Side-chain variants of a minibinder against a Sel1 repeat family protein

The surface covered by the binder was a broad, mostly helical face of a Sel1 repeat family protein from Gammaproteobacteria. Aromatic and aliphatic side chains lay among charged ones, and the site extended to the target's C-terminal loop. All structures and outcomes described here came from a structure prediction model, and no binding was measured.

Target sequence: MESFSVELWLPLATAGDSQARFNLGKIFSSGLGVNQDYEHAIYWFQLAAEQGHDDSQFNLGWLYHLGLGGYKDIQKASEWYLKAAEQGHAEAQFHLGRLYAFSDLRNDAFAVEWFLSAAKQGHDSAQFKLGWMYHLGLGVEKSDKQAFNWFILAAEQDHAGAQASLGEMYKHGWGVEQDDAAAQKWFSRSQLMP

Starting minibinder, 87 residues: SRKRTRADDERAERALLAGVDAAHAKYQSLLANARSTEEKLKYVLWFFDQLDMLTLIHQAATESNYVHEKVRRLQAEASIYLYKLTQ

A model of the two together, with the target as the first chain:
């Protein structure tokens, strides 16, 4: 029973249905019911991505970013992430920000721009990254008050790094009035299972 | 779309754990060989980034108590360390 899910989606995908093409891409990339095959995953994601399917654009960017199914290509990753990010895809916005923060494409101001777009949509890792970018002054003017505001949003989503960061900020009075009880509360939460 | 199976969840969890352990080991190596505070800051930020990437790759594993607890602990410890570097 190698490909029941492939047999389900293949007629629609062949007929041009972008969601069916995305579904086939996911099936081949995960190896669910078939042998994992990143080349076939790229093929189906490519077709859906060219139709404007944002999850496919994101996944295609992700495959190029990691070099899965071939040669790692940061430039292609950024191009596909950008297409998804411009449609408001929060994960793509976050990962495009990461490319500008940590790859040969480095530009901290662009990283902040894309992390901000994702963070405004509630993306907890982007909120955490922004907190650190404001604390360190990377791509923005250093501001512990802004760092605190972004860490709060991430911490309320149970992001452990943000919770520990709030602990430190309250302990030392960075961006917020020093408060040992608040510090201990946030440190304790950073060690709890959500 | 088809719901995830137990076998799919177990595969994702094993992959996430292996990835977390590999990223942690590389992070420790990078810190041990870092020649400046600036390099250490870069490596801690890189490590946060790796943990976030790994979680996104393996959605089902983010609900595993064991691996999720490990990721949360590493994030908290690295965050505290990063603040010490900014003293």
């Amino acid at each position: 029973m190698e490909s029941f899910s492939v047999e389900l989606w293949l007629p629609l995908a062949t007929a041009g249905d972008s969601q069916a093409r995305f579904n086939l891409g996911k099936i081949f990339s995960s190896g669910l019911g078939v042998n994992q095959d990143y080349e076939h995953a790229i093929y189906w994601f490519q077709l859906a991505a060219e139709q404007g399917h944002d999850d496919s654009q994101f996944n295609l960017g992700w495959l190029y970013h990691l070099g899965l199914g071939g040669y790692k290509d940061i430039q292609k990753a950024s191009e596909w992430y950008l297409k998804a990010a411009e449609q408001g895809h929060a994960e793509a916005q976050f990962h495009l920000g990461r490319l500008y923060a940590f790859s040969d494409l480095r530009n901290d101001a662009f990283a902040v721009e894309w992390f901000l777009s994702a963070a405004k949509q509630g993306h907890d890792s982007a909120q955490f990254k922004l907190g650190w970018m404001y604390h360190l002054g990377l791509g923005v003017e250093k501001s512990d008050k802004q760092a605190f505001n972004w860490f709060i949003l991430a911490a309320e989503q149970d992001h452990a790094g943000a919770q520990a960061s709030l602990g430190e900020m309250y302990k030392h009075g960075w961006g917020v009035e020093q408060d040992d009880a608040a510090a201990q509360k946030w440190f304790s939460r950073s060690q709890l299972m959500p | 779309s088809r719901k995830r199976t137990r076998a799919d969840d177990e595969r994702a969890e094993r992959a996430l754990l292996a990835g977390v352990d590999a990223a942690h080991a590389k992070y420790q190596s990078l810190l041990a060989n870092a020649r400046s505070t600036e390099e250490k800051l870069k490596y801690v930020l890189w490590f946060f980034d790796q943990l976030d990437m790994l979680t996104l790759i393996h959605q089902a594993a983010t609900e595993s108590n064991y691996v999720h607890e490990k990721v949360r602990r590493l994030q908290a410890e690295a965050s505290i360390y990063l603040y010490k570097l900014t003293q």

The binder met the target mainly through its second and third helices. Each design carried one mutation and was compared with the baseline, the best design up to that point.

L82Y, in the third helix, was predicted to impair binding. Binder Leu82 had rested against target Trp132, and with tyrosine the model could not place the binder reliably. The larger ring may have fitted poorly, though no dependable contacts were available to show this.

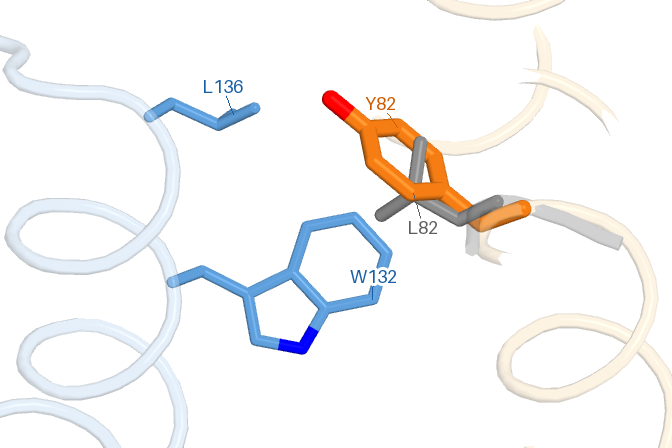
L82Y with target Trp132 and Leu136, showing the old side chain in gray, the new one in orange and target residues in blue. Only one of the repeated predictions is pictured each time, with dashes for its possible hydrogen bonds; some don't hold up in repeat predictions, and the text doesn't count them.

I80W, in the same helix, lowered predicted affinity. Binder Ile80 had lain against target Ala164 and Phe187, whereas the tryptophan design had no well-defined binding mode. An indole was perhaps too bulky for that space.

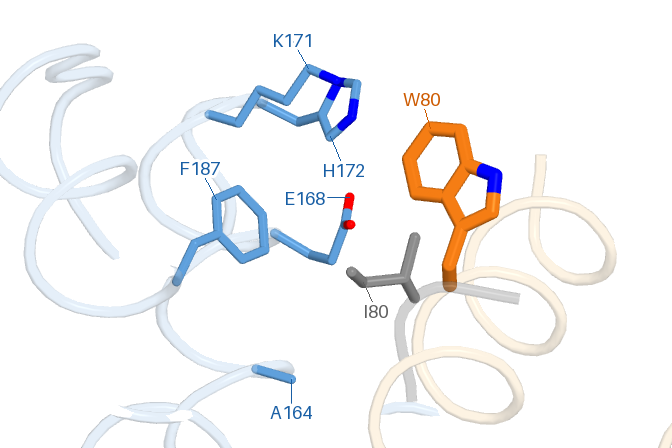
I80W with target Ala164, Glu168, Lys171, His172 and Phe187.

Q87M, at the binder's C-terminus, left predicted affinity about the same. Methionine kept glutamine's contact with target Trp174 and also reached His172, while binder Glu69 lost contact with target Met193. Glutamine was retained.

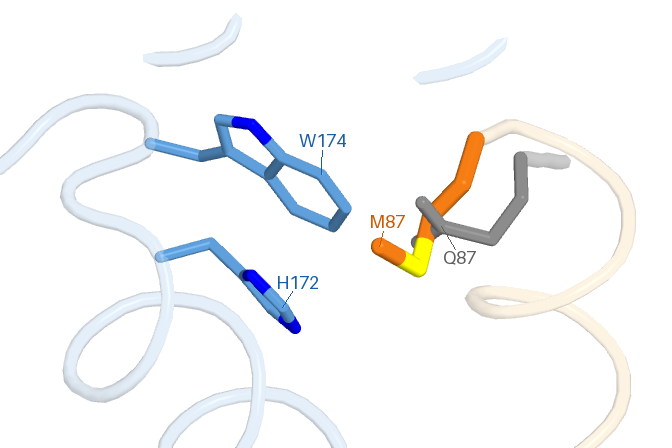
Q87M beside target His172 and Trp174.

R2S, in the N-terminal loop, made little difference to predicted binding. Arginine had only grazed target Phe4, and serine made no lasting contact, suggesting a peripheral position. Binder Arg4 came to touch target Leu32, but the baseline stood.

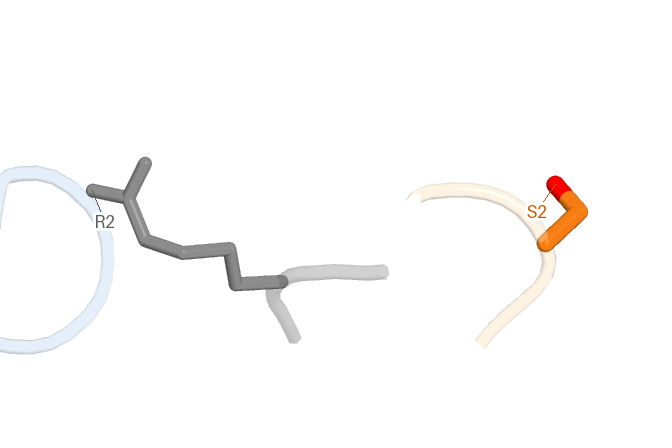
R2S, with the old binder overlaid on the new pose and no target residue near enough to be drawn.

S79E, in the third helix, made the design less likely to bind, by the model. Serine had sat against target Gly161, hydrogen bonding to its backbone and to target Ser165. With glutamate the arrangement of the complex was uncertain, possibly because so close an approach left no room for a longer, charged side chain.

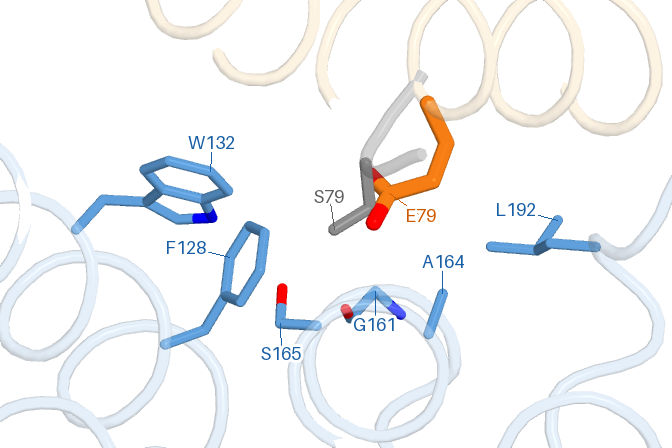
S79E among target Phe128, Trp132, Gly161, Ala164, Ser165 and Leu192.

I80K was predicted to impair binding. The model found no convincing placement once lysine replaced the isoleucine lying on target Ala164 and Phe187. These nonpolar neighbors would presumably do little to compensate a charge removed from water.

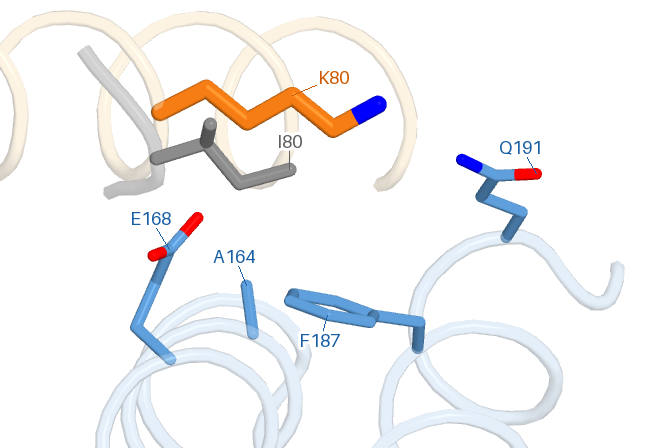
I80K with target Ala164, Glu168, Phe187 and Gln191.

Y83F, in the third helix, was predicted to improve binding greatly, and this design became the baseline. Both rings occupied a pocket formed by target Trp132, His135, Ser165, Glu168, Met169 and Trp174. Because only the hydroxyl was removed, a plausible inference was that it had been buried without a good hydrogen-bond partner. Elsewhere, binder Arg2 gained contact with target Leu32, and binder Ser79 lost its hydrogen bond to target Ser165.

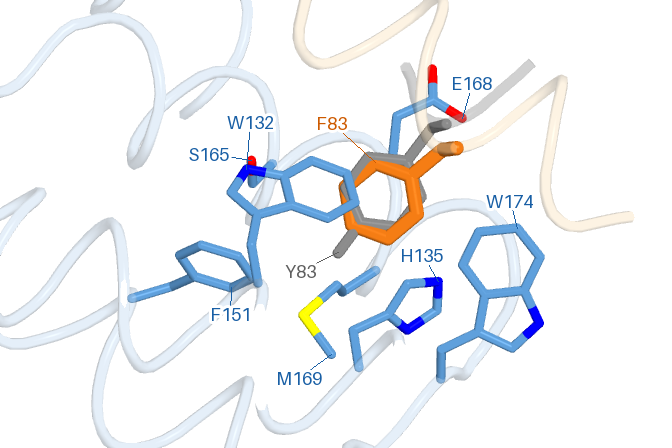
Y83F among target Trp132, His135, Phe151, Ser165, Glu168, Met169 and Trp174.

I80Y gave lower predicted affinity than the new baseline. There, isoleucine touched target Ala164, Glu168 and Phe187. Tyrosine kept target Glu168 and reached Leu192 but gave up Ala164 and Phe187, suggesting that the ring could not settle on the nonpolar patch that held the shorter, branched side chain.

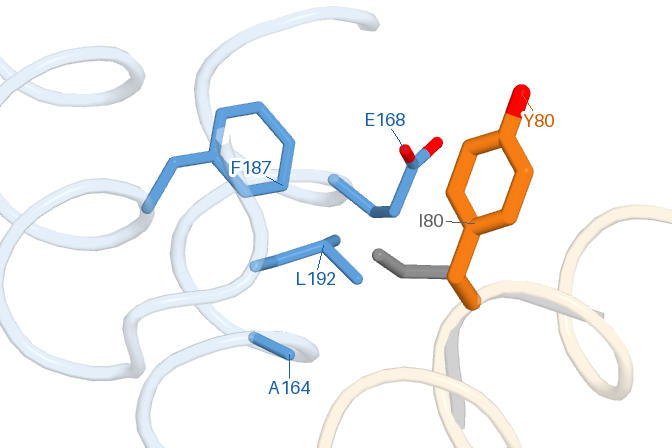
I80Y with target Ala164, Glu168, Phe187 and Leu192.

L82K made the design far less likely to bind, by the model. Lysine still lay against target Trp132, but binder Leu45 lost contact with target Leu136, as did binder Arg2 with target Leu32. Together with the tyrosine result, this suggested that the position suited a compact, wholly nonpolar side chain.

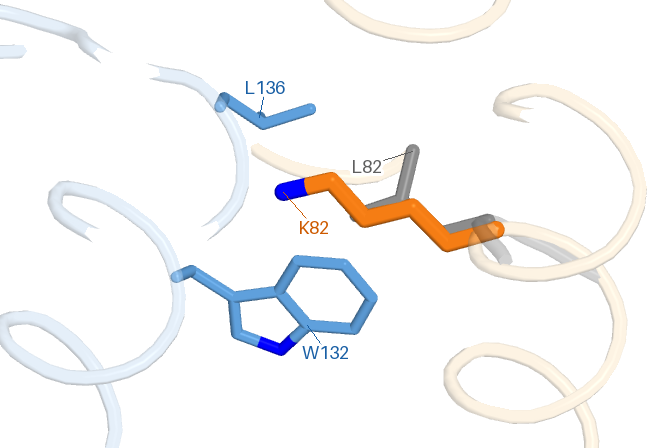
L82K beside target Trp132 and Leu136.

F83S lowered predicted affinity sharply. Serine remained in contact with target Glu168 and Trp174 but no longer reached Trp132, His135, Ser165 or Met169, probably leaving much of the pocket empty. Binder Arg2 also left target Leu32, and a new hydrogen bond from binder Gln87 to target His172 did not make up for the losses.

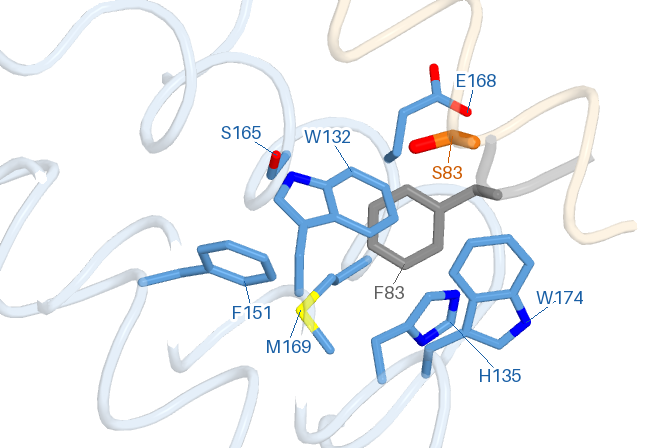
F83S among target Trp132, His135, Phe151, Ser165, Glu168, Met169 and Trp174.

M53E, in the second helix, raised predicted affinity and was carried forward with Y83F. Methionine had only brushed target Trp62, Leu66 and Arg98. Glutamate rested against Leu66 and formed a salt bridge with Arg98, so the gain probably came from pairing its carboxylate with that positive charge while its methylene groups provided some nonpolar contact.

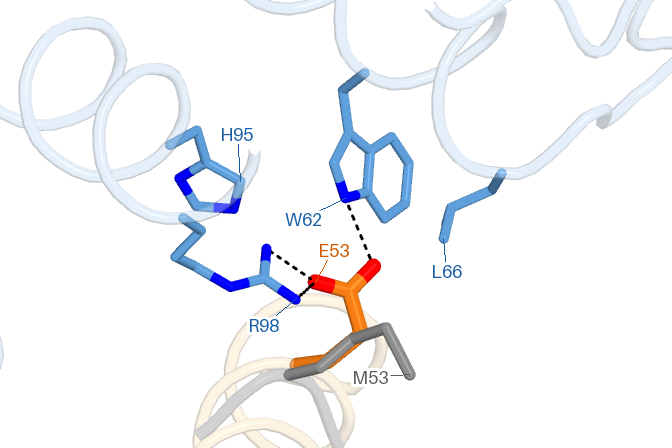
M53E with target Trp62, Leu66, His95 and Arg98.

E69P, in the third helix, was predicted to improve binding and joined the baseline. Glutamate had made only marginal contact with target Met193, whereas proline lay against both Met193 and Pro194. Binder Arg72 also gained a salt bridge with target Asp158. Proline often disrupts helices, but here its nonpolar ring seemed to suit the target's C-terminal residues.

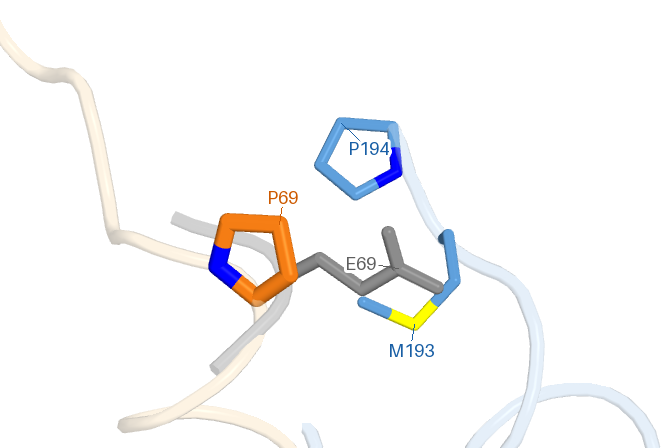
E69P beside target Met193 and Pro194.

R72H, about a helical turn further along, lowered predicted affinity. Histidine preserved the contacts with target Ala160 and Pro194 but lost both the salt bridge to target Asp158 and the hydrogen bond to its backbone. Shorter and mostly uncharged, it probably could not reproduce arginine's polar interactions. New contacts of binder Asp52 with target Phe94 and binder Ala76 with target Ala160 did not compensate.

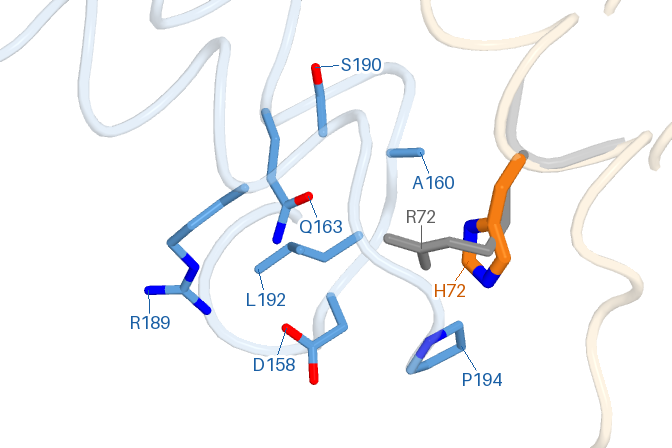
R72H among target Asp158, Ala160, Gln163, Arg189, Ser190, Leu192 and Pro194.

F83M left the design about as likely to bind, by the model. Methionine touched the same pocket residues as phenylalanine and added target Phe151, while binder Gln87 gained a hydrogen bond to target His172. The pocket thus appeared to need nonpolar bulk, which did not have to be aromatic. Phenylalanine stayed in the baseline.

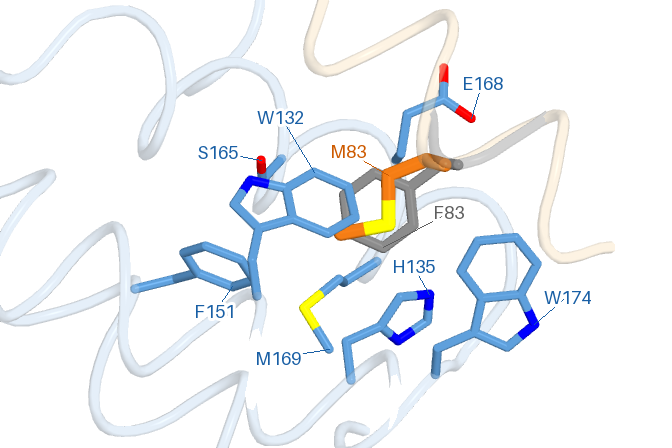
F83M among target Trp132, His135, Phe151, Ser165, Glu168, Met169 and Trp174.

A76R, in the third helix, had no clear effect on predicted affinity and was not kept. Alanine had lightly touched target Ala160, Gly161, Ala164 and Ser190. Arginine lay along target Ala164, Ser190 and Gln191 and hydrogen bonded to the Ser190 backbone, but binder Arg72 lost its salt bridge to target Asp158. The gains and the loss may have cancelled.

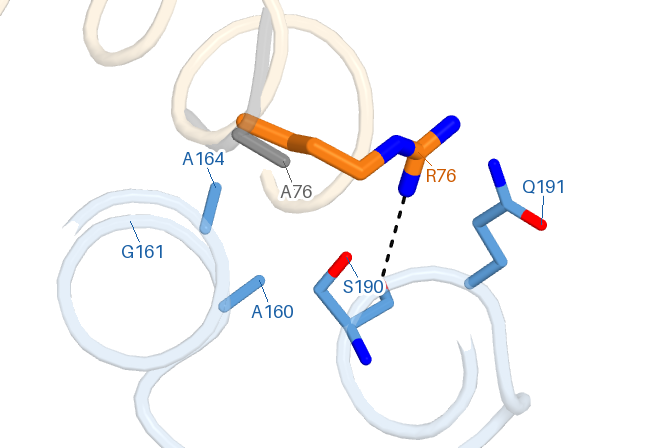
A76R with target Ala160, Gly161, Ala164, Ser190 and Gln191.

The best design overall combined M53E, E69P and Y83F. Its predicted affinity was far higher than that of the starting binder, and its interface was modelled with confidence.

Final sequence: SRKRTRADDERAERALLAGVDAAHAKYQSLLANARSTEEKLKYVLWFFDQLDELTLIHQAATESNYVHPKVRRLQAEASIYLFKLTQ

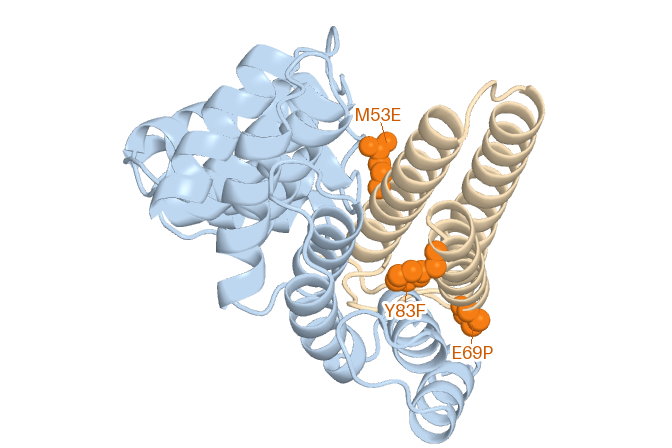
The final complex, with the target in pale blue, the binder in pale orange and the side chains changed by M53E, E69P and Y83F as orange spheres.

Taken together, the predictions favored a large nonpolar side chain, phenylalanine or methionine, at binder position 83, in the pocket containing target Trp132 and Trp174. Nearby they favored compact aliphatic residues at binder positions 80 and 82, and a small serine at 79 against target Gly161. Proline was preferred at binder position 69 beside the target's C-terminus, as were complementary charges: binder Arg72 with target Asp158, and binder Glu53 with target Arg98. The second helix also supplied nonpolar contacts through Leu45, Phe48, Leu56 and Ile57, and salt bridges from Asp49 and Asp52 to target Arg98 and Lys129, respectively, although these positions were not varied. The predictions disfavored bulky rings or lysine at binder positions 80 and 82, glutamate at 79, histidine at 72, and tyrosine or serine at 83.